Substitutions in a minibinder against an SGTA homodimerisation domain-containing protein

The target is an SGTA homodimerisation domain-containing protein from Mesangiospermae, possibly one domain of it.

Target sequence: MASDLVTKANEAFIDDHFELAVDLYSQAIAITPNNADLFADRAQANIKLRNFTGNLFVNMIPLHSW

Starting binder: PSAPELDLLQAGELFSFTVFQYVQAIKEGDSDARIRRLFLRLKDVYQEMMKVKDEHGIDLSFLPFSPQDKEVIKLVEASQ

The two are predicted to dock like this:
Amino acid sequence: MASDLVTKANEAFIDDHFELAVDLYSQAIAITPNNADLFADRAQANIKLRNFTGNLFVNMIPLHSW
Amino acid sequence: PSAPELDLLQAGELFSFTVFQYVQAIKEGDSDARIRRLFLRLKDVYQEMMKVKDEHGIDLSFLPFSPQDKEVIKLVEASQ
């Protein structure tokens, strides 16, 4: 379920369909909200859209190290 | 901070997080594919940050980059 969404999101990102990628990553995050890689993937896609406010959230392990 | 400075701060947070992941992946002996993916993200994010900097004529010295971030930036710049 979440892995299928991530696969499609990654494909969308590679095809430069960044709005679709953000939507699919957001759906995957709703299923597994503690996966830091999904937040990073979504943030990267948002940067390509010049939407910097859609960045990293909650349960980012490195944030405890900063 | 101005709007483009806020954009750079947000992109900088992703960059620093990815630096942490990159260094951890090397230390833990993660797959070459994972390490390459992380480095490619570093290059992509840095390139987008440079576009914002160049568009607005902003100096990046205000960004709270750690010494580790700065070392990795040298690698990214050398890879361009």
């Amino acid at each position: 379920m979440a892995s299928d969404l991530v696969t499609k999101a990654n494909e969308a990102f590679i095809d430069d369909h960044f709005e679709l990628a953000v939507d699919l990553y957001s759906q995957a995050i709703a299923i597994t909200p503690n996966n830091a890689d999904l937040f990073a993937d979504r943030a990267q896609a948002n940067i390509k859209l010049r939407n910097f406010t859609g960045n990293l959230f909650v349960n980012m392990i490195p944030l405890h190290s900063w | 901070p101005s709007a483009p400075e806020l954009d750079l701060l947000q992109a900088g947070e992703l960059f620093s997080f990815t630096v942490f992941q990159y260094v951890q992946a090397i230390k833990e002996g993660d797959s070459d594919a994972r390490i390459r993916r992380l480095f490619l993200r570093l290059k992509d994010v840095y390139q987008e940050m440079m576009k914002v900097k160049d568009e607005h004529g902003i100096d990046l010295s205000f960004l709270p980059f750690s010494p580790q971030d700065k070392e990795v930036i040298k690698l990214v710049e050398a890879s361009q």

All structures and outcomes below come from computer modelling and, though plausible, have not been measured.

Binder Glu13 grazes target Trp66, while binder Arg41 rests against target Ala40, hydrogen-bonds to Gln44 and pairs with Asp41. What do the substitutions E13D and R41K do?

Result: Predicted affinity is much lower, and the mutant has no reliable placement. Both charges are preserved, so side-chain shape probably matters, though neither substitution is isolated.

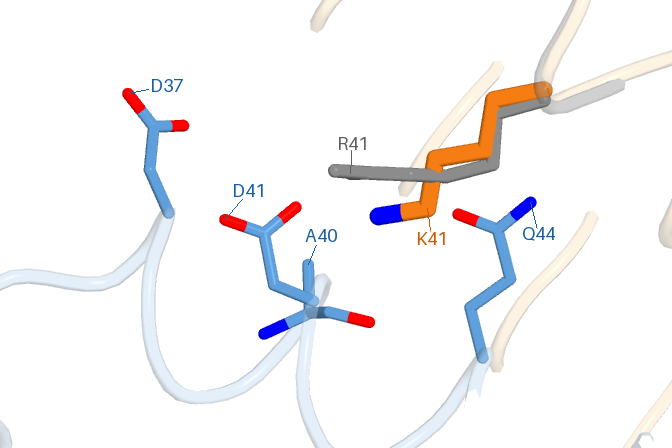
R41K overlaid near target Asp41 and Gln44, with the old side chain gray, the new orange and the target blue. Dashes in these pictures mark polar contacts in a single prediction; some don't hold up in repeat predictions, and the text doesn't count them.

Binder Arg37 lies at the edge of target Asp41. How does R37Y fare?

Result: It is predicted to diminish binding sharply. No dependable pose emerges, and so faint an original contact does not explain the loss.

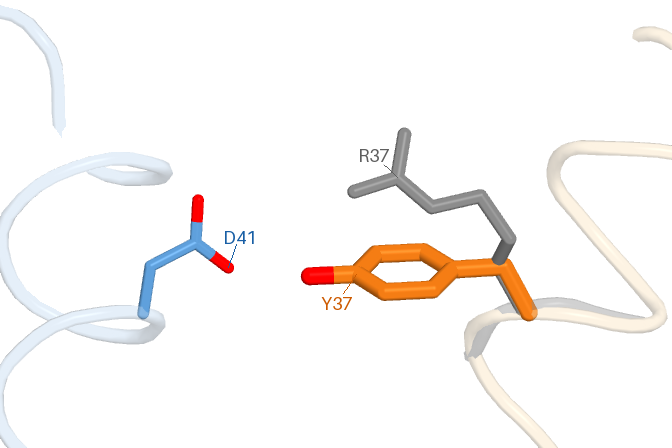
R37Y overlaid on the earlier pose beside target Asp41.

Binder Ala11 just reaches target Ile47 and Phe52. What follows from A11Y?

Result: Predicted affinity is lower, with the binder's position uncertain. Tyrosine may be too bulky for this spot.

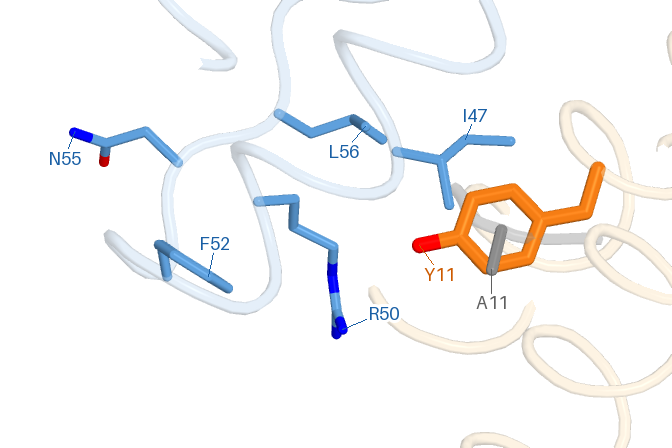
A11Y near target Ile47, Phe52 and Leu56.

Binder Leu14, on the first helix, nestles among target Ala40, Ala43, Gln44, Ile47 and Leu56. What does L14Y do?

Result: Modelled affinity falls steeply, leaving no clear pose. This mostly nonpolar pocket probably accommodates leucine better than a large, hydroxyl-bearing ring.

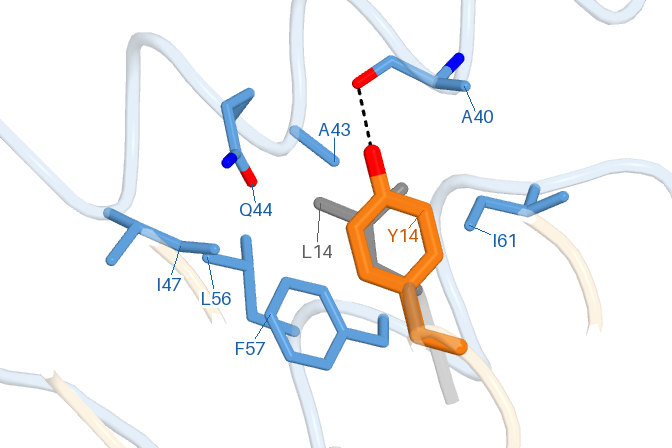
L14Y among target Ala40, Ala43, Gln44 and Ile47.

Binder Gln21 hydrogen-bonds to target Asp37, binder Asp44 engages target Gln44 and Lys48, and binder Glu55 pairs with target Arg50. What happens with Q21S, D44N and E55D?

Result: The trio is predicted to diminish binding greatly, and the new contacts are uncertain. Shortening two side chains and neutralizing another could weaken several polar links at once.

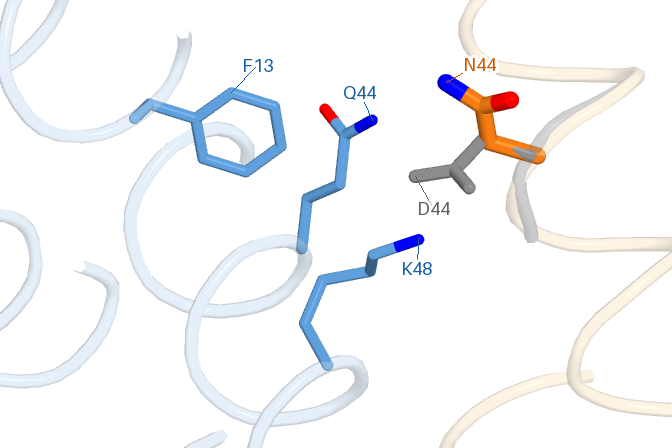
D44N overlaid near target Gln44 and Lys48.

Binder Ala11 brushes target Ile47 and Phe52, binder Glu13 brushes target Trp66, and binder Glu48 meets target Ile47 and forms a salt bridge with Lys48. How do A11T, E13V and E48Q fare?

Result: Predicted affinity is far lower, without a trustworthy pose. Losing the salt bridge is one possible cause, as is putting two beta-branched residues in a helix.

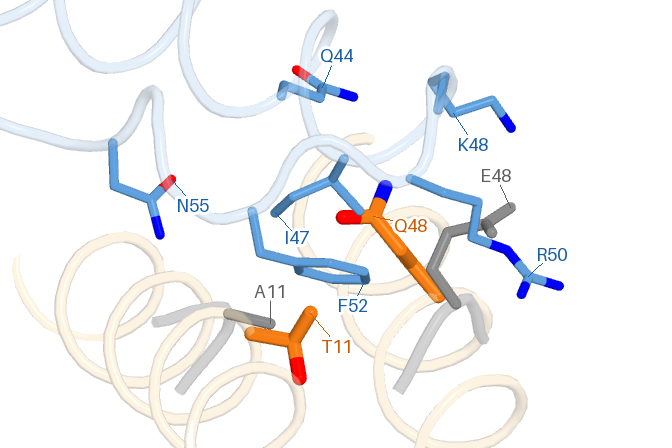
E48Q and A11T overlaid near target Ile47, Lys48 and Phe52.

Binder Gln10 lies against target Phe52, and binder Glu13 skims target Trp66. What comes of Q10V and E13G?

Result: Predicted affinity is essentially unchanged, so the starting binder remains the current lead. Val10 only grazes target Phe52, and Gly13 target Phe57 and Trp66. New contacts from binder Pro64 and Phe65 to target Trp66 may offset packing lost by binder Leu14 and Phe17.

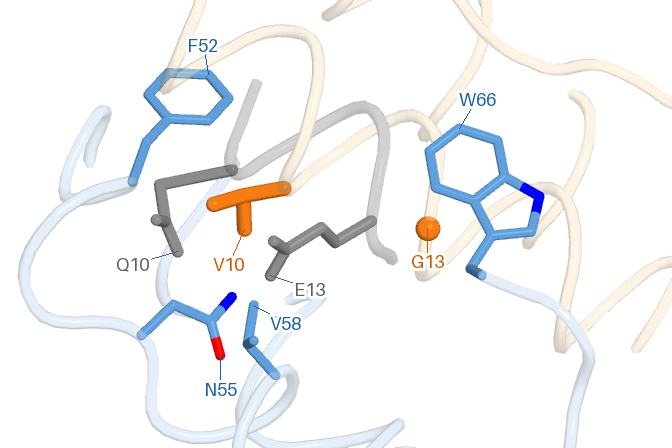
Q10V and E13G near target Phe52 and Trp66.

What does E13K do alone, reversing the charge of the binder glutamate that skims target Trp66?

Result: It is predicted to boost binding, and this mutant becomes the current lead. Lys13 hydrogen-bonds to the backbone of target Val58 and Ile61, lying against both as well as Leu63 and Trp66. Its amine likely suits backbone carbonyls, to which glutamate cannot donate a hydrogen bond.

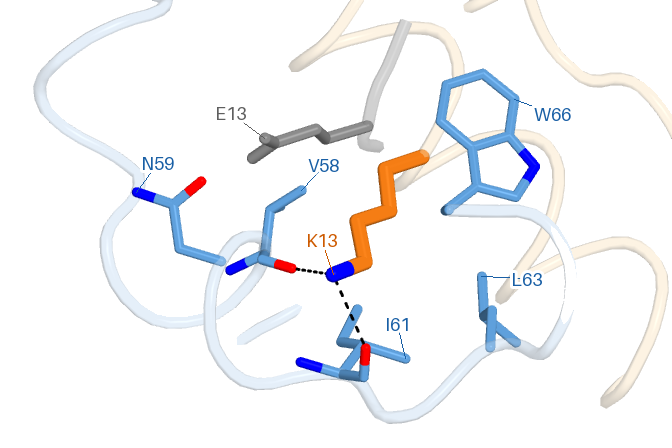
E13K near target Val58, Ile61, Leu63 and Trp66.

In the current lead, binder Arg37 forms a salt bridge with target Asp41. What does R37Y do here?

Result: Predicted affinity drops heavily, and the binder cannot be placed reliably. In this background, tyrosine may not make up for the lost charge pair.

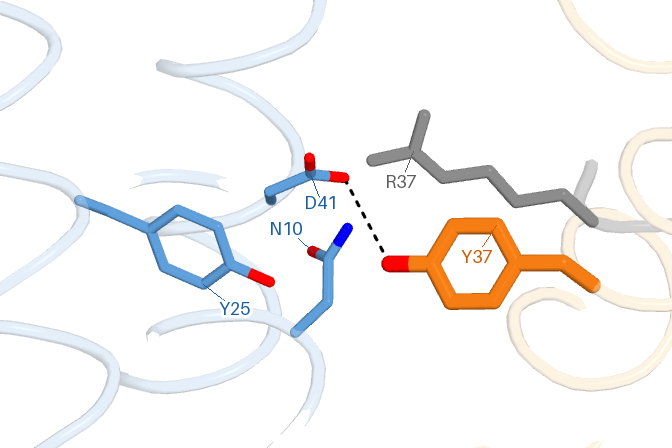
R37Y near target Asn10, Tyr25 and Asp41.

Binder Lys13 holds the target backbone at Val58 and Ile61, binder Phe17 meets target Phe57 and Ile61, and binder Ser66, in a loop, has no lasting contact. What about K13R, F17L and S66G?

Result: Together they are predicted to diminish binding severely, with no settled pose. Losing the aromatic ring may matter, but its share cannot be separated.

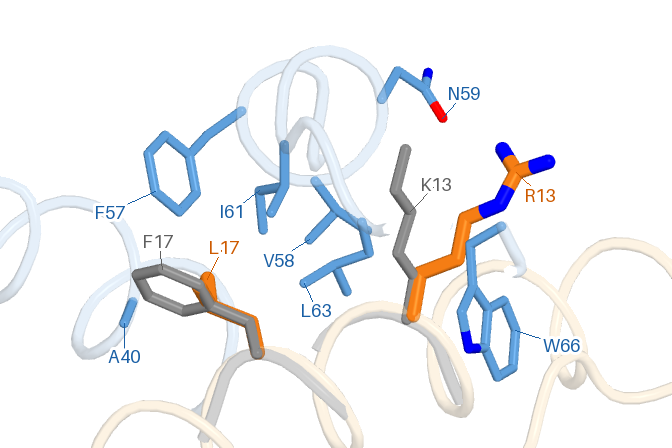
K13R and F17L overlaid near target Phe57, Val58 and Ile61.

Binder Lys13 bonds to target Val58 and Ile61, binder Glu48 pairs with target Lys48, and binder Pro64 touches target Ser65 and Trp66. How do K13M, E48D and P64Y fare?

Result: Predicted affinity is much lower, and the geometry is unresolved. The missing amine, shorter acid and altered loop could each contribute.

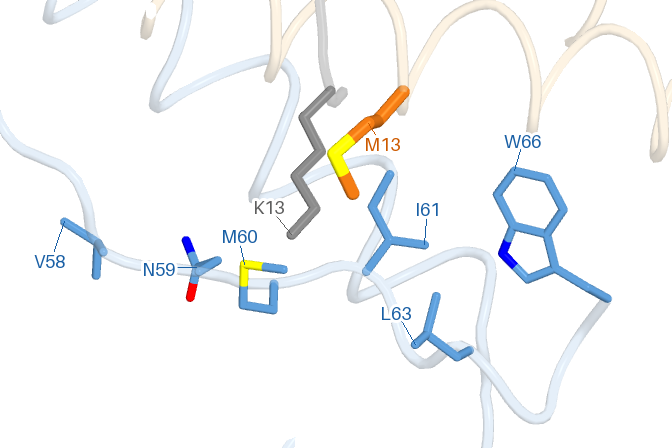
K13M near target Val58, Ile61 and Trp66.

Binder Phe17 sits against target Phe57 and Ile61. What is the effect of F17D?

Result: A large loss of binding is predicted, with no reliable arrangement. Burying a carboxylate among hydrophobic residues is probably costly.

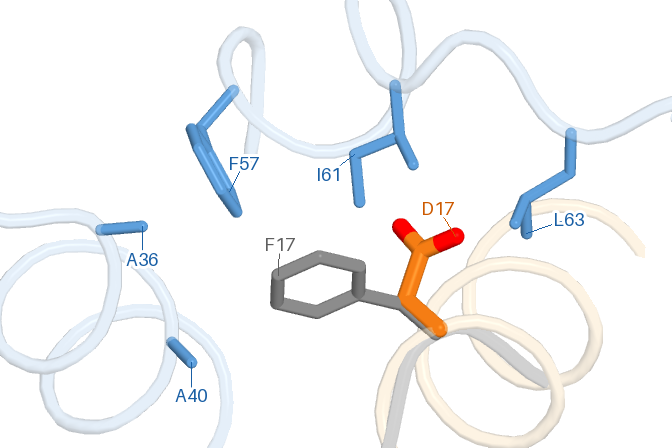
F17D overlaid near target Phe57, Ile61 and Leu63.

Binder Asp7 leans on target Phe52, and binder Gly12 scarcely reaches target Trp66. What do D7F and G12A bring?

Result: Predicted affinity is higher, and both join Lys13 in the current lead. Phe7 contacts target Ile47, Arg50 and Phe52, while Ala12 has no consistent partner. A nonpolar residue likely suits that patch better than aspartate, and alanine may steady the helix; either could contribute.

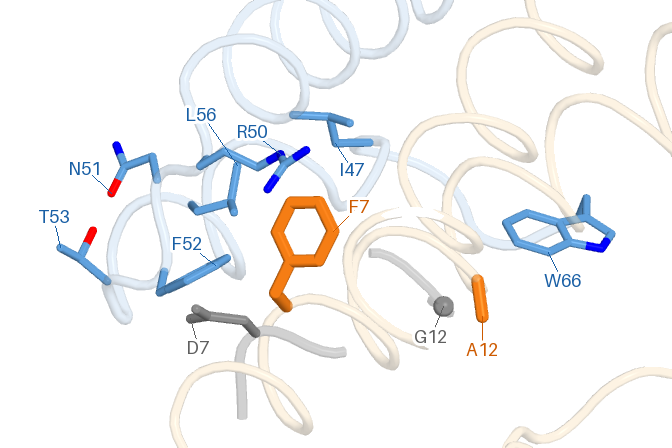
D7F and G12A with target Ile47, Arg50, Phe52 and Trp66.

Binder Leu14 contacts target Ala40, Ala43, Gln44 and Ile47, and binder Glu48 now pairs with target Lys48 and Arg50. What follows from L14E and E48Q?

Result: The pair is predicted to diminish binding markedly, leaving the pose in doubt. Charge in a nonpolar pocket and the loss of salt bridges are both plausible causes.

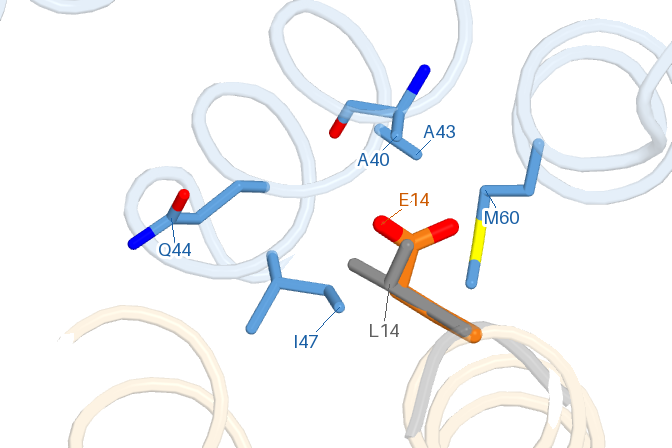
L14E overlaid near target Ala40, Ala43 and Ile47.

Binder Phe7 covers target Ile47, Arg50 and Phe52, binder Lys13 now only grazes target Trp66, and binder Arg37 pairs with target Asp41. How do F7L, K13Q and R37Y fare?

Result: They are predicted to boost binding, and all enter the current lead. Leu7 keeps the same partners, and Gln13 lightly touches target Phe57, Leu63 and Trp66. Tyr37 rests on target Asp37 and hydrogen-bonds to Asp41. Since R37Y alone lowers predicted affinity in two earlier backgrounds, its effect apparently depends on the surrounding sequence.

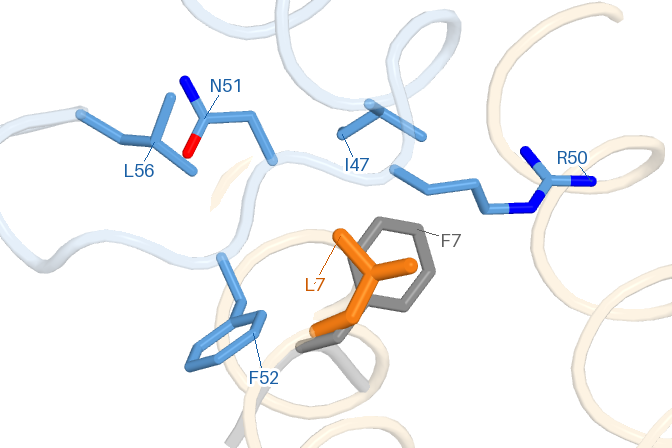
F7L near target Ile47, Arg50 and Phe52.

Binder Gln10 hydrogen-bonds to the backbone of target Phe52, binder Leu14 meets target Ala40, Ala43 and Gln44, and binder Glu55 pairs with target Arg50. What do Q10L, L14D and E55D do?

Result: Predicted affinity is far lower, with no credible placement. An acid in the leucine's pocket is again a suspect, alongside the lost hydrogen-bond donor and shorter reach toward target Arg50.

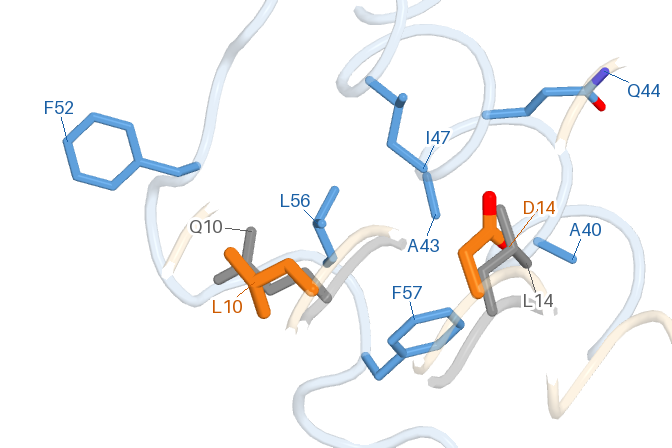
L14D and Q10L overlaid near target Ala40, Ala43 and Phe52.

Binder Leu14 contacts target Ala40, Ala43 and Gln44; binder Phe17 spans target Ala36, Ala40, Pro62, Leu63 and Trp66; and binder Glu48 pairs with target Lys48 and Arg50. What comes of L14F, F17Y and E48Q?

Result: This mutant is predicted to diminish binding greatly, and the binder shifts. Phe14 meets target Gln44, Met60 and Ile61, Tyr17 hydrogen-bonds to target Asp37, and Gln48 moves to target Leu56 and Phe57. Added bulk and lost charge pairing may dislodge the helices.

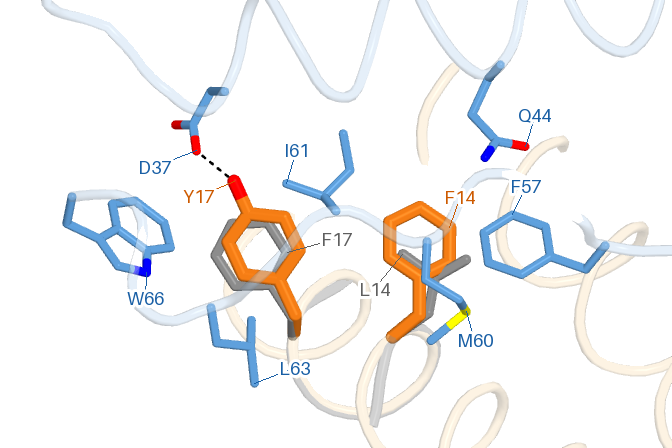
L14F and F17Y near target Asp37, Gln44 and Ile61, with the old binder laid onto the new pose.

The best design carries D7L, G12A, E13Q and R37Y, and its predicted affinity is much higher than the starting binder's.

Its sequence: PSAPELLLLQAAQLFSFTVFQYVQAIKEGDSDARIRYLFLRLKDVYQEMMKVKDEHGIDLSFLPFSPQDKEVIKLVEASQ

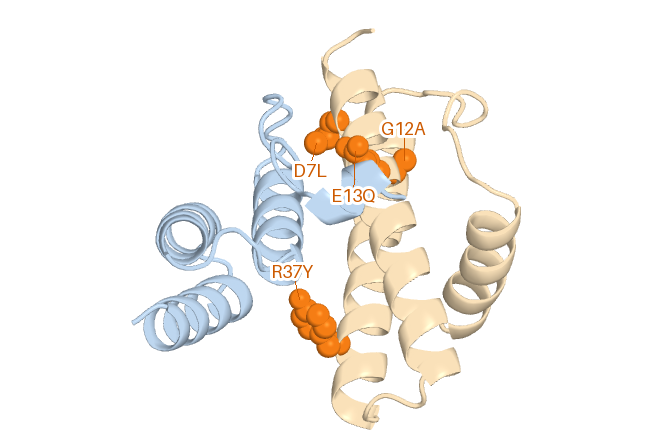
The whole complex, target pale blue and binder pale orange, with side chains changed from the start as orange spheres.

The predictions favor a nonpolar face on the binder's first helix: leucine or phenylalanine at position 7 against target Ile47 and Phe52, Leu14 over target Ala40 and Ala43, and Phe17 toward target Leu63 and Trp66. Small Ala11 appears to fit, while position 13 accepts lysine or glutamine in the improved designs.

They also favor complementary polar groups around that face. Binder Gln21 and Arg34 meet target Asp37, binder Arg41 meets target Asp41 and Gln44, and binder Asp44, Glu48 and Glu55 face target Lys48 and Arg50. The evidence for keeping these comes only from modelled contacts and combined substitutions.

The predictions disfavor acids at binder positions 14 and 17, aromatic rings at 11 and 14, and mutants that shorten or neutralize the second helix's interface acids. Binder Tyr37 is favored only in combination with other substitutions.